The target is a bacterial polymerase beta nucleotidyltransferase domain-containing protein.

Target sequence: MGAVDTAIENRARAAVKVLSRFGAVRAAYLFGSHVEGAPDEWSDIDVAVFMEGIEEWDIHQHVAAMALVMAKVGSDVETHLFPVSSLDNPPRASFAQYILRHGIRIFEQQ

Starting nanobody, numbered sequentially along the chain: QVQLQESGGGLVQAGGSLRLSCAASGNTVYLRDLGWYRQAPGKEREFVAAITWGGSTHYADSVKGRFTISRDNAKNTVYLQMNSLKPEDTAVYYCASMNGQYWGQGTQVTVSS

Predicted structure:
């Protein structure tokens, strides 16, 4: 049973909450070593976050979002922002499709 | 404001090796997570490999064990070491952001039998 530690999920959800201040988050998935079963003590927590409007963000919005996640949650949580089109219509054989098939969903907007 | 430039493509015999480079420039916050995709004539583009800023790597099953992605963050450059090349690896190889928003122009790799 490849369950992810609740503490890892809670930290990933905290990052989603921070990012929600910058725009609507549609869904978020854990991926990487914590999901694939080979984490070590300095493994990053990789979170794919599908956000509305990300393709229209300027540099200041990206920097501010990254800085706030680091400050509020920690520098070992890496958020990876994806456009919502990749959630709704993932390009075939794309990394977004890989995440949707193999990642652990930790957030979904109702 | 964002540029991805591939290099290192060429003609190689089956069983041979090539190393592709992707130089990233511009606002590096958009270019933290990078990967390689490829497209053969008449086929859909497919994912090859990706690397996060933190160094986590991911590979398509068709290239695992033969290809290695790496990065040099001081140079803003990502590499794809391709070993044991097969004619089926013939394609235009594109560097791209992991989320698919930014793409290079591509470099041709041709593997002759």
């Amino acid at each position: 049973m490849g369950a992810v530690d609740t503490a890892i999920e809670n930290r990933a959800r905290a990052a989603v909450k921070v990012l929600s201040r910058f725009g609507a988050v549609r869904a978020a998935y854990l991926f990487g070593s914590h999901v694939e079963g080979a984490p070590d003590e300095w493994s990053d927590i990789d979170v794919a976050v599908f956000m509305e409007g990300i393709e229209e963000w300027d540099i200041h919005q990206h920097v501010a979002a990254m800085a706030l996640v680091m400050a509020k949650v920690g520098s070992d949580v890496e958020t990876h922002l994806f456009p919502v089109s990749s959630l709704d219509n993932p390009p075939r054989a794309s990394f977004a499709q890989y995440i949707l098939r193999h990642g652990i969903r930790i957030f979904e907007q109702q | 404001q964002v540029q991805l430039q591939e290099s290192g493509g060429g003609l190689v015999q089956a069983g041979g090796s090539l190393r592709l480079s992707c130089a990233a420039s511009g606002n590096t916050v958009y270019l933290r997570d990078l990967g390689w995709y490829r497209q053969a004539p008449g086929k859909e583009r497919e994912f090859v490999a990706a690397i996060t800023w933190g160094g986590s790597t991911h590979y398509a099953d068709s290239v695992k064990g033969r290809f290695t992605i790496s990065r040099d963050n001081a140079k803003n450059t990502v590499y794809l070491q391709m070993n044991s090349l097969k004619p089926e690896d013939t394609a235009v190889y594109y560097c791209a952001s992991m989320n698919g928003q930014y793409w290079g122009q591509g470099t041709q790799v041709t593997v002759s039998s």

All structures and binding changes here are computed predictions, not measurements.

Problem. The binder's His58, in CDR2, rests against the target's Phe31 and Phe95. Indicate whether His58Asn raises, lowers or preserves predicted binding.

Solution. It preserves it. Asn58 keeps the target's Phe95 and trades Phe31 for Tyr98, apparently an even exchange of aromatic neighbours. The starting design remains the running best.

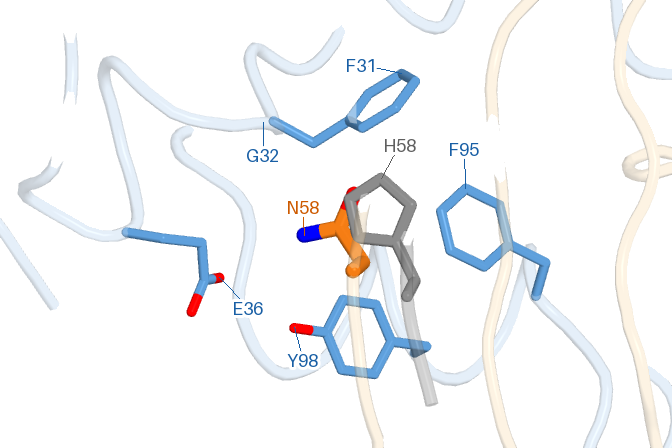
His58Asn near the target's Phe31, Phe95 and Tyr98, with the old side chain gray, the new one orange and target residues blue. Each close-up shows one of several predicted models, with close polar atoms joined by dashes; only those that persist from model to model count as bonds in the text.

Problem. The binder's Gly100, in CDR3, has no lasting contact with the target. Does Gly100Leu weaken predicted binding?

Solution. Yes, it does, and the swap is dropped. The complex cannot be modelled reliably, so contacts offer no explanation. Glycine allows backbone angles that leucine resists, and this loop may need them.

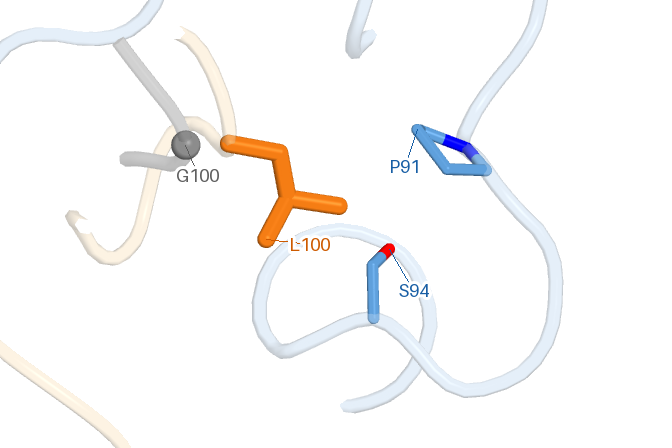
Gly100Leu near the target's Pro91 and Ser94.

Problem. The binder's Arg32, in CDR1, lies against Met66 on a target helix. How does Arg32Asn affect the computed thermodynamic favourability of binding?

Solution. It is essentially unaffected, so Arg32 stays. Asn32 makes no persistent contact. Elsewhere, the binder's Tyr30 moves its hydrogen bond from the target's Ile59 backbone to that of Ile54, its Gln101 reaches the target's Pro83, and its Phe47 loses a backbone bond to the target's Ala93. Arginine seems dispensable here.

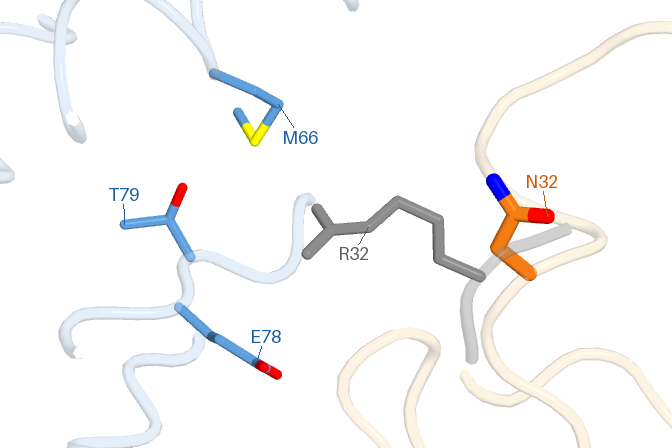
Arg32Asn near the target's Met66, Glu78 and Thr79.

Problem. The backbone of the binder's Gly54, in CDR2, hydrogen-bonds to the target's Glu78. Should I prioritize Gly54Ser when choosing which binders to make?

Solution. There is no particular reason to, as predicted binding is about unchanged. Ser54 retains the backbone bond and adds hydrogen bonds to the target's Asp44 and Glu78. These may only replace bonds to water, leaving little net gain. Gly54 stays.

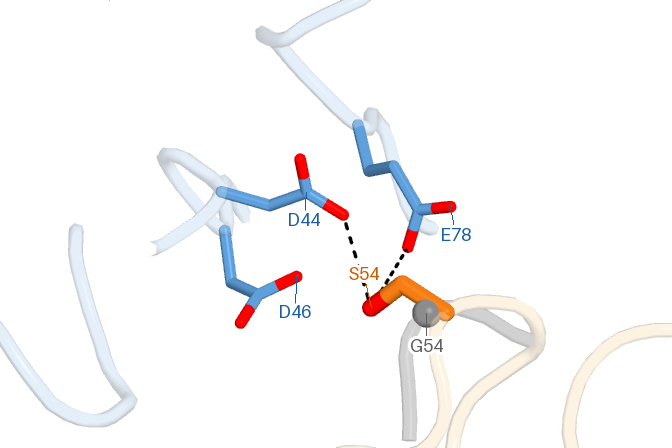
Gly54Ser near the target's Asp44, Asp46 and Glu78.

Problem. The binder's Asp33, in CDR1, touches and hydrogen-bonds to the target's His80, close to the like charge of Glu78. We are deciding which designs to keep, so is the Asp33Asn variant expected to bind worse than the running best?

Solution. Yes, it is expected to bind worse and is discarded. No dependable binding arrangement emerges. Removing the charge is evidently not enough by itself; perhaps the amide is a poorer partner for His80 and offers nothing in return.

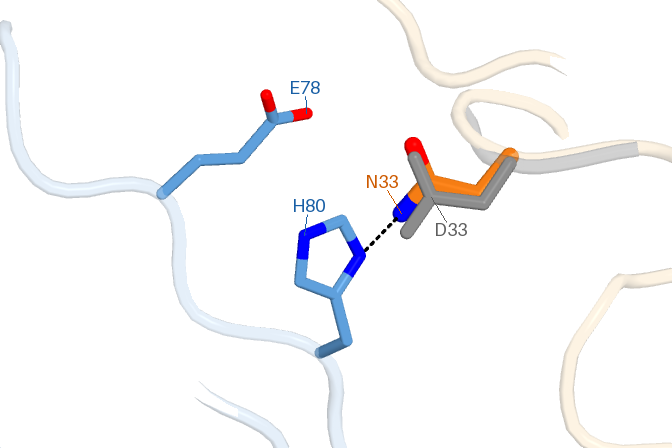
Asp33Asn near the target's Glu78 and His80.

Problem. The binder's Arg32 still leans on the target's Met66. Indicate whether Arg32Tyr raises, lowers or preserves predicted binding.

Solution. It preserves it, and the running best stands. Tyr32 meets the target's Ile59 instead. The binder's Tyr30 loses its bond to Ile59 and its contact with the target's His62, while Asp33 no longer sits near the target's Glu78. The gains and losses may cancel.

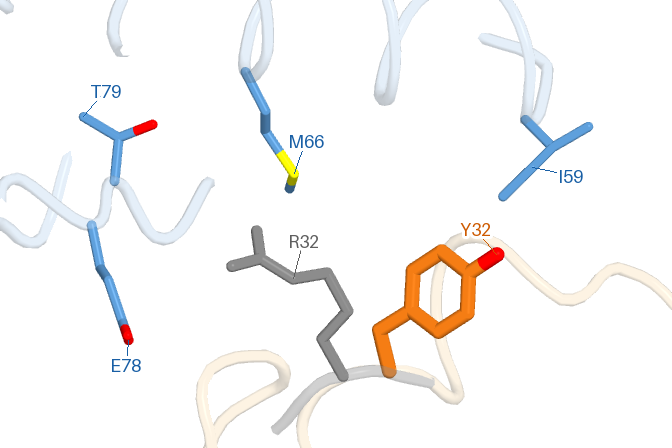
Arg32Tyr near the target's Ile59, Met66 and Glu78.

Problem. The binder's Asn99, in CDR3, hydrogen-bonds to the backbone of the target's Leu81 and touches Phe82, both on a strand. Does Asn99Val weaken predicted binding?

Solution. Yes, so Asn99 stays. The variant's placement on the target is uncertain, but valine's side chain cannot form hydrogen bonds, so losing the link to Leu81 is a plausible cause.

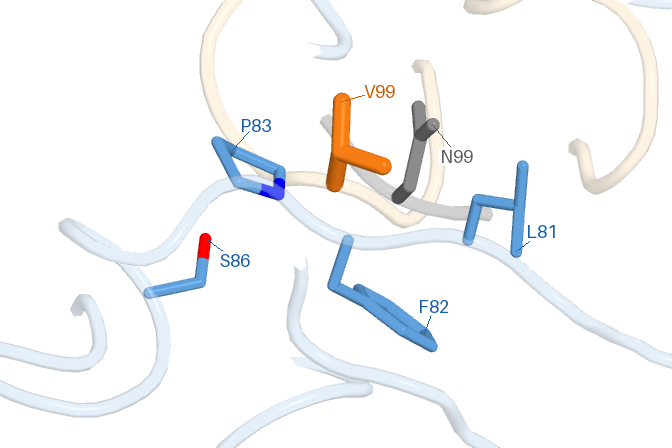
Asn99Val near the target's Leu81, Phe82 and Pro83.

Problem. The binder's Tyr30, in CDR1, sits against the target's helical Ile59 and His62 and hydrogen-bonds to the Ile59 backbone. How does Tyr30Leu affect the computed favourability of binding?

Solution. It goes up, and this variant becomes the running best. Leu30 rests on His62 without the hydrogen bond, and the binder's Gln101 now touches the target's Pro83. A smaller nonpolar side chain may let the binder settle better against the helix, though the contacts alone do not explain the gain.

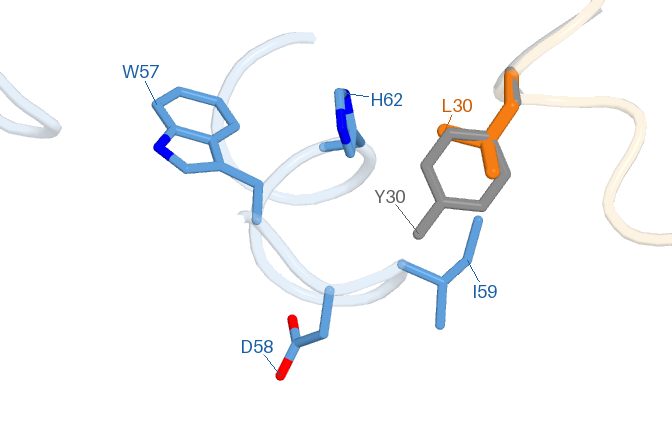
Tyr30Leu near the target's Ile59 and His62.

Problem. With Leu30 in place, the binder's Gly100 still has no regular partner on the target. Should I prioritize Gly100Leu in this setting?

Solution. No, deprioritize it, because predicted binding falls. Leu100 reaches the target's Pro91, but the binder's Met98 leaves the target's His80 and its Gln101 leaves Pro83. The changes on both sides suggest that leucine distorts CDR3, which would fit the earlier result too.

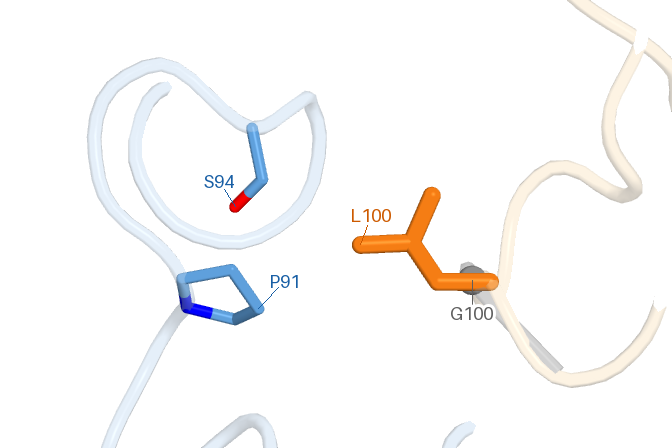
Gly100Leu near the target's Pro91 and Ser94.

Problem. The binder's Gln101, in CDR3, touches Pro83 in a target loop. Should the Gln101Arg variant be expected to bind worse than the running best?

Solution. Yes, the prediction is worse, and Gln101 stays. Arg101 leaves Pro83 for the target's Glu55, lying against it and hydrogen-bonding to its backbone. It forms no salt bridge, so it may pay for bringing a charge to the interface without pairing it.

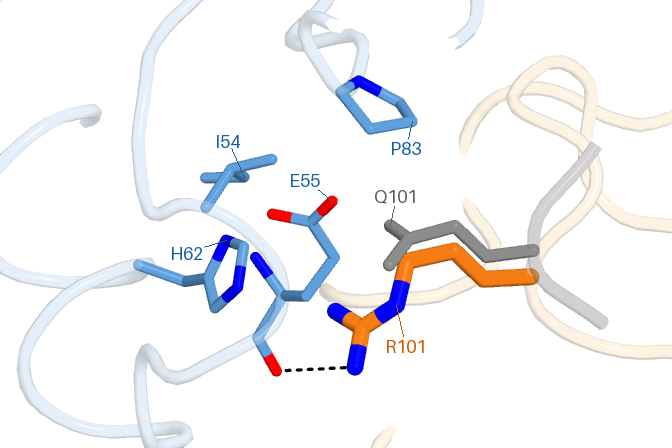
Gln101Arg near the target's Glu55 and Pro83.

Problem. In the running best, the binder's Asn99 bonds to the target's Leu81 backbone and touches Phe82 and Pro83. Indicate whether Asn99Val now raises, lowers or preserves predicted binding.

Solution. It lowers it sharply and is rejected. Again the complex has no trustworthy model. Both valine trials suggest that asparagine's amide anchors CDR3 to the target strand, a job that a branched nonpolar side chain cannot do.

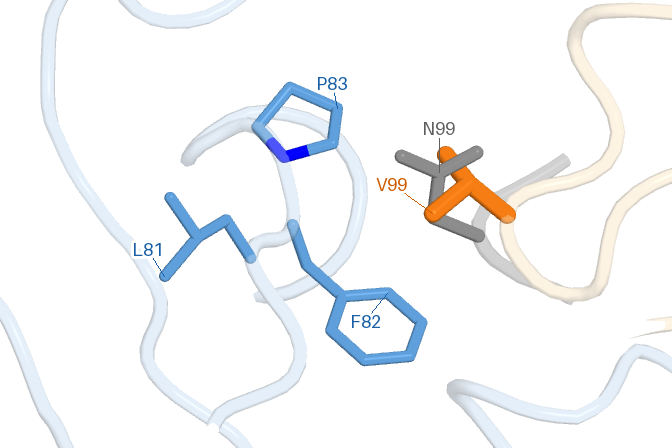
Asn99Val near the target's Leu81, Phe82 and Pro83.

Problem. The binder's Met98, in CDR3, nestles among the target's Phe31, His80, Phe82 and Phe95. Does Met98Leu weaken predicted binding?

Solution. No, predicted binding looks unaffected, and Met98 is retained. Leu98 keeps only the contact with Phe95. Covering that ring with a nonpolar side chain may be most of what this position contributes.

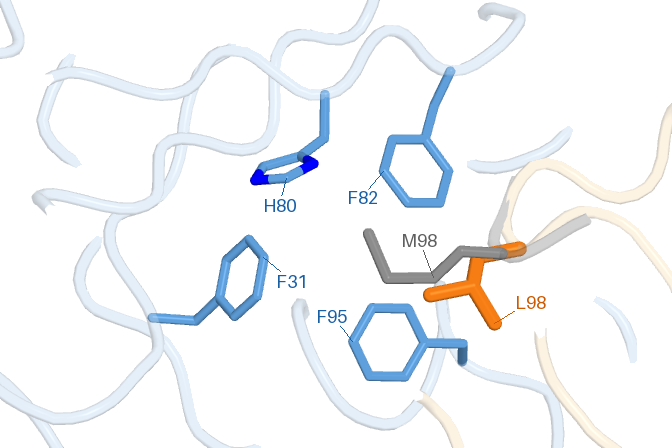
Met98Leu near the target's Phe31, His80, Phe82 and Phe95.

Problem. The binder's Tyr59, in CDR2, makes no sustained contact with the target. How does Tyr59His affect the computed favourability of binding?

Solution. It hardly moves, and the swap is not kept. His59 also stays clear of the target, so the choice of ring probably matters little to the interface.

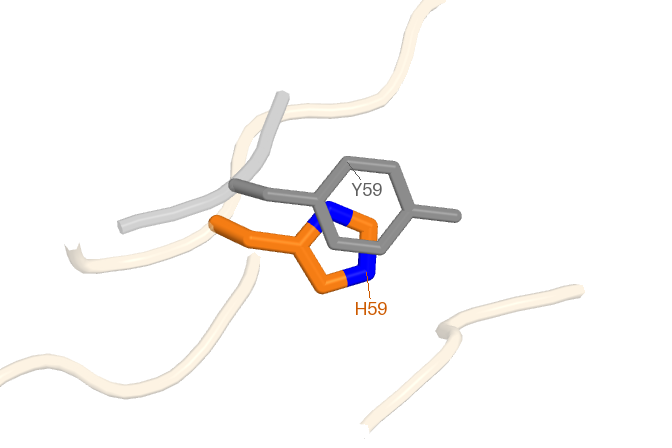
Tyr59His, with no target residue close enough to be drawn.

Problem. Should I prioritize Tyr59Thr, which puts a small polar side chain at that same binder position away from the target?

Solution. Not particularly, since predicted binding stays level. Thr59 does not engage the target either. The binder's Thr52 picks up the target's Phe31, while Met98 and Gln101 let go of the target's His80 and Pro83. Those lost contacts therefore seem insufficient to explain the earlier declines at positions 100 and 101. Tyr59 stays.

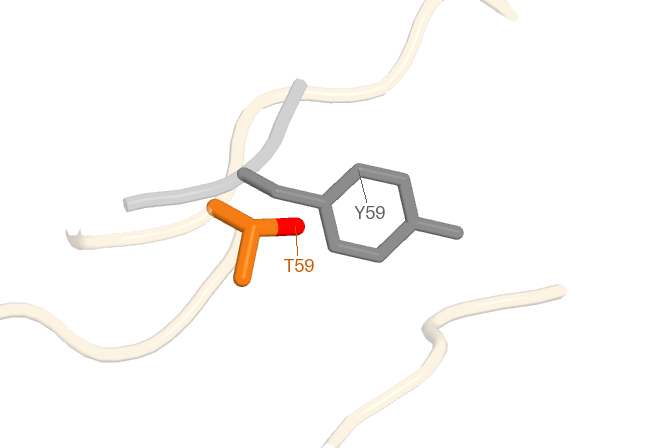
Tyr59Thr, with no target residue within drawing range.

Problem. The binder's His58 still rests on the target's Phe31 and Phe95. In deciding what to keep, should we expect the His58Thr variant to bind worse than the running best?

Solution. No, it is expected to bind better and becomes the running best. Thr58 lies against the target's helical Phe95 and Tyr98. The binder's Thr52 gains the target's Phe31, and its Glu44 loses packing against the target's Arg92. Asparagine reached the same rings without benefit, so threonine's methyl group may suit them better, although asparagine was tried before Leu30 was present.

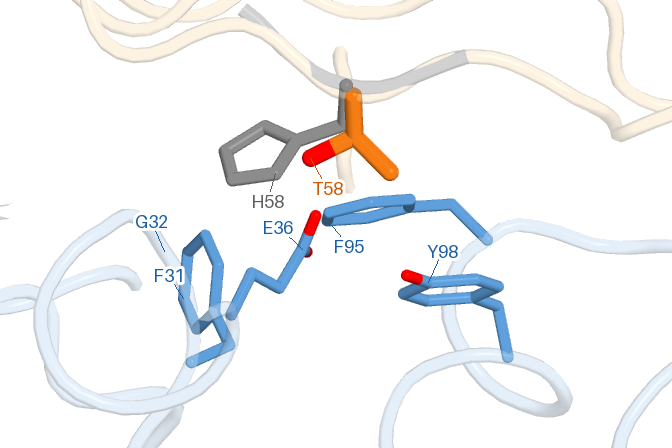
His58Thr near the target's Phe31, Phe95 and Tyr98.

Problem. The binder's Asp33 still touches and hydrogen-bonds to the target's His80, near the negative Glu78. Indicate whether Asp33Leu raises, lowers or preserves predicted binding.

Solution. It raises it greatly, and Leu33 joins Leu30 and Thr58 in the running best. Leucine fits among the target's Phe31, His80, Phe82 and Phe95. The binder's Val29, Phe47 and Thr52 gain the target's His62, Tyr98 and Asp46, respectively, while its Ser56 loses a bond to Asp46 and its Met98 leaves Phe82. Since asparagine also removed the charge yet fared worse, the benefit probably comes from filling an aromatic pocket with a nonpolar side chain.

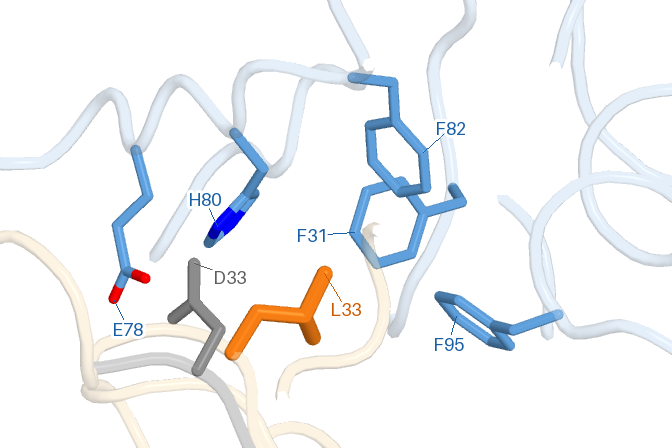
Asp33Leu near the target's Phe31, Glu78, His80, Phe82 and Phe95.

Problem. The binder's Asn27, in CDR1, touches the target's Ile59. Does Asn27Asp weaken predicted binding?

Solution. No, the prediction is about the same, and Asn27 stays. Asp27 keeps the Ile59 contact. The side chains have similar shapes, and the new charge can presumably remain in water.

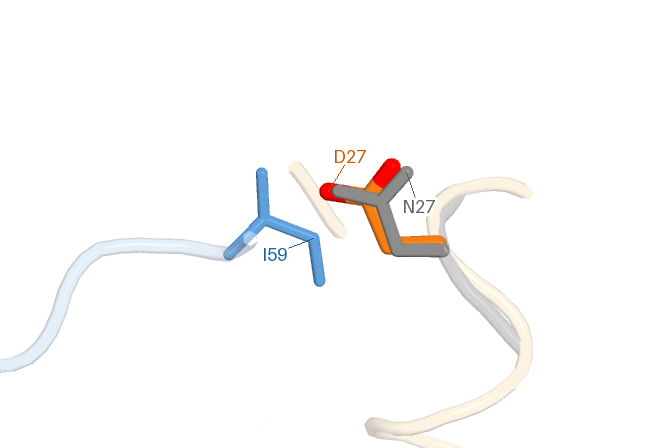
Asn27Asp near the target's Ile59.

Problem. In the current running best, the binder's Arg32 remains against the target's Met66. How does Arg32Trp affect the computed favourability of binding?

Solution. It goes down, so the swap is dropped. Trp32 touches the target's Met66 and His80, but the binder's Val29 loses the target's Ile59 and Val63, and its Thr52 loses His80. Asparagine and tyrosine were tolerated in the starting design; the larger fused ring may crowd its neighbours off the target.

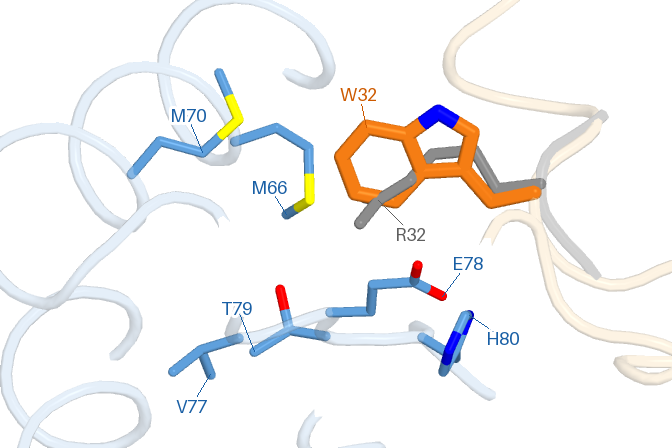
Arg32Trp near the target's Met66, Glu78 and His80.

Problem. The binder's Gly54 still bonds through its backbone to the target's Glu78. Should I prioritize Gly54Arg when choosing binders to make?

Solution. Nothing argues for it, as predicted binding holds steady. Arg54 lies along the target's Asp44 and Glu78, forms a salt bridge with Asp44 and bonds to the Ser75 backbone. However, the backbone bond to Glu78 goes, the binder's Thr52 leaves the target's Phe31 and Asp46, and its Ser56 loses a bond to the target's Ser33 backbone. As with serine, added polar contacts seem to buy little. Gly54 stays.

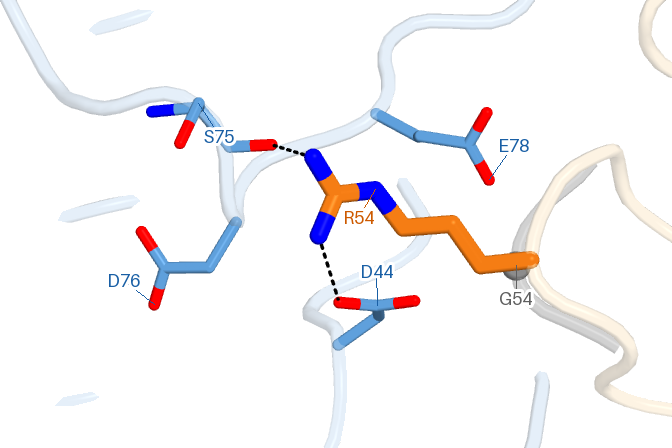
Gly54Arg near the target's Asp44, Ser75 and Glu78.

The best design overall carries Tyr30Leu, Asp33Leu and His58Thr. It is predicted to bind far better than the starting nanobody, with a confidently modelled interface.

Final sequence: QVQLQESGGGLVQAGGSLRLSCAASGNTVLLRLLGWYRQAPGKEREFVAAITWGGSTTYADSVKGRFTISRDNAKNTVYLQMNSLKPEDTAVYYCASMNGQYWGQGTQVTVSS

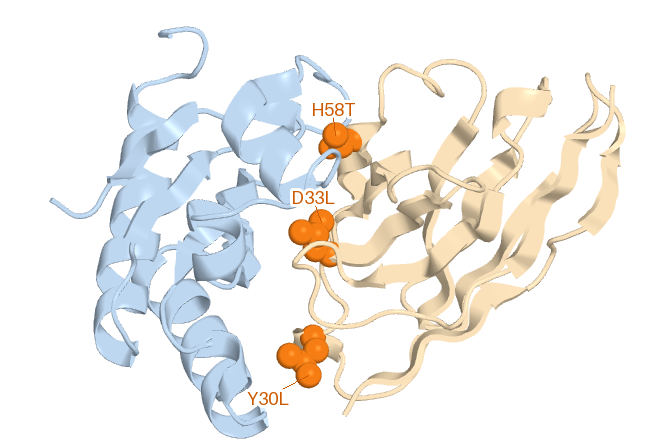
The whole final complex, with the target pale blue, the binder pale orange and the side chains that differ from the start as orange spheres.

Above all, the predictions favor nonpolar coverage of the target's aromatic patch. Leucine at binder position 33 fills the space among the target's Phe31, His80, Phe82 and Phe95, while threonine at 58 suits Phe95 and Tyr98. Methionine or leucine serves at binder position 98, and the untested framework Phe47 covers the same patch. Along the target helix from Ile59 to Met66, the predictions favor leucine over tyrosine at binder position 30, beside Val29. In CDR3, they favor keeping Asn99 for its bond to the target's Leu81 backbone, along with the flexible Gly100.

The predictions disfavor aspartate or asparagine at binder position 33, tryptophan at 32, valine at 99, leucine at 100 and arginine at 101. They are indifferent to the swaps tried at 27 and 59, and to extra polar contacts from 54 to the target's acidic residues. What they reward most is a compact nonpolar side chain that fits the aromatic pocket.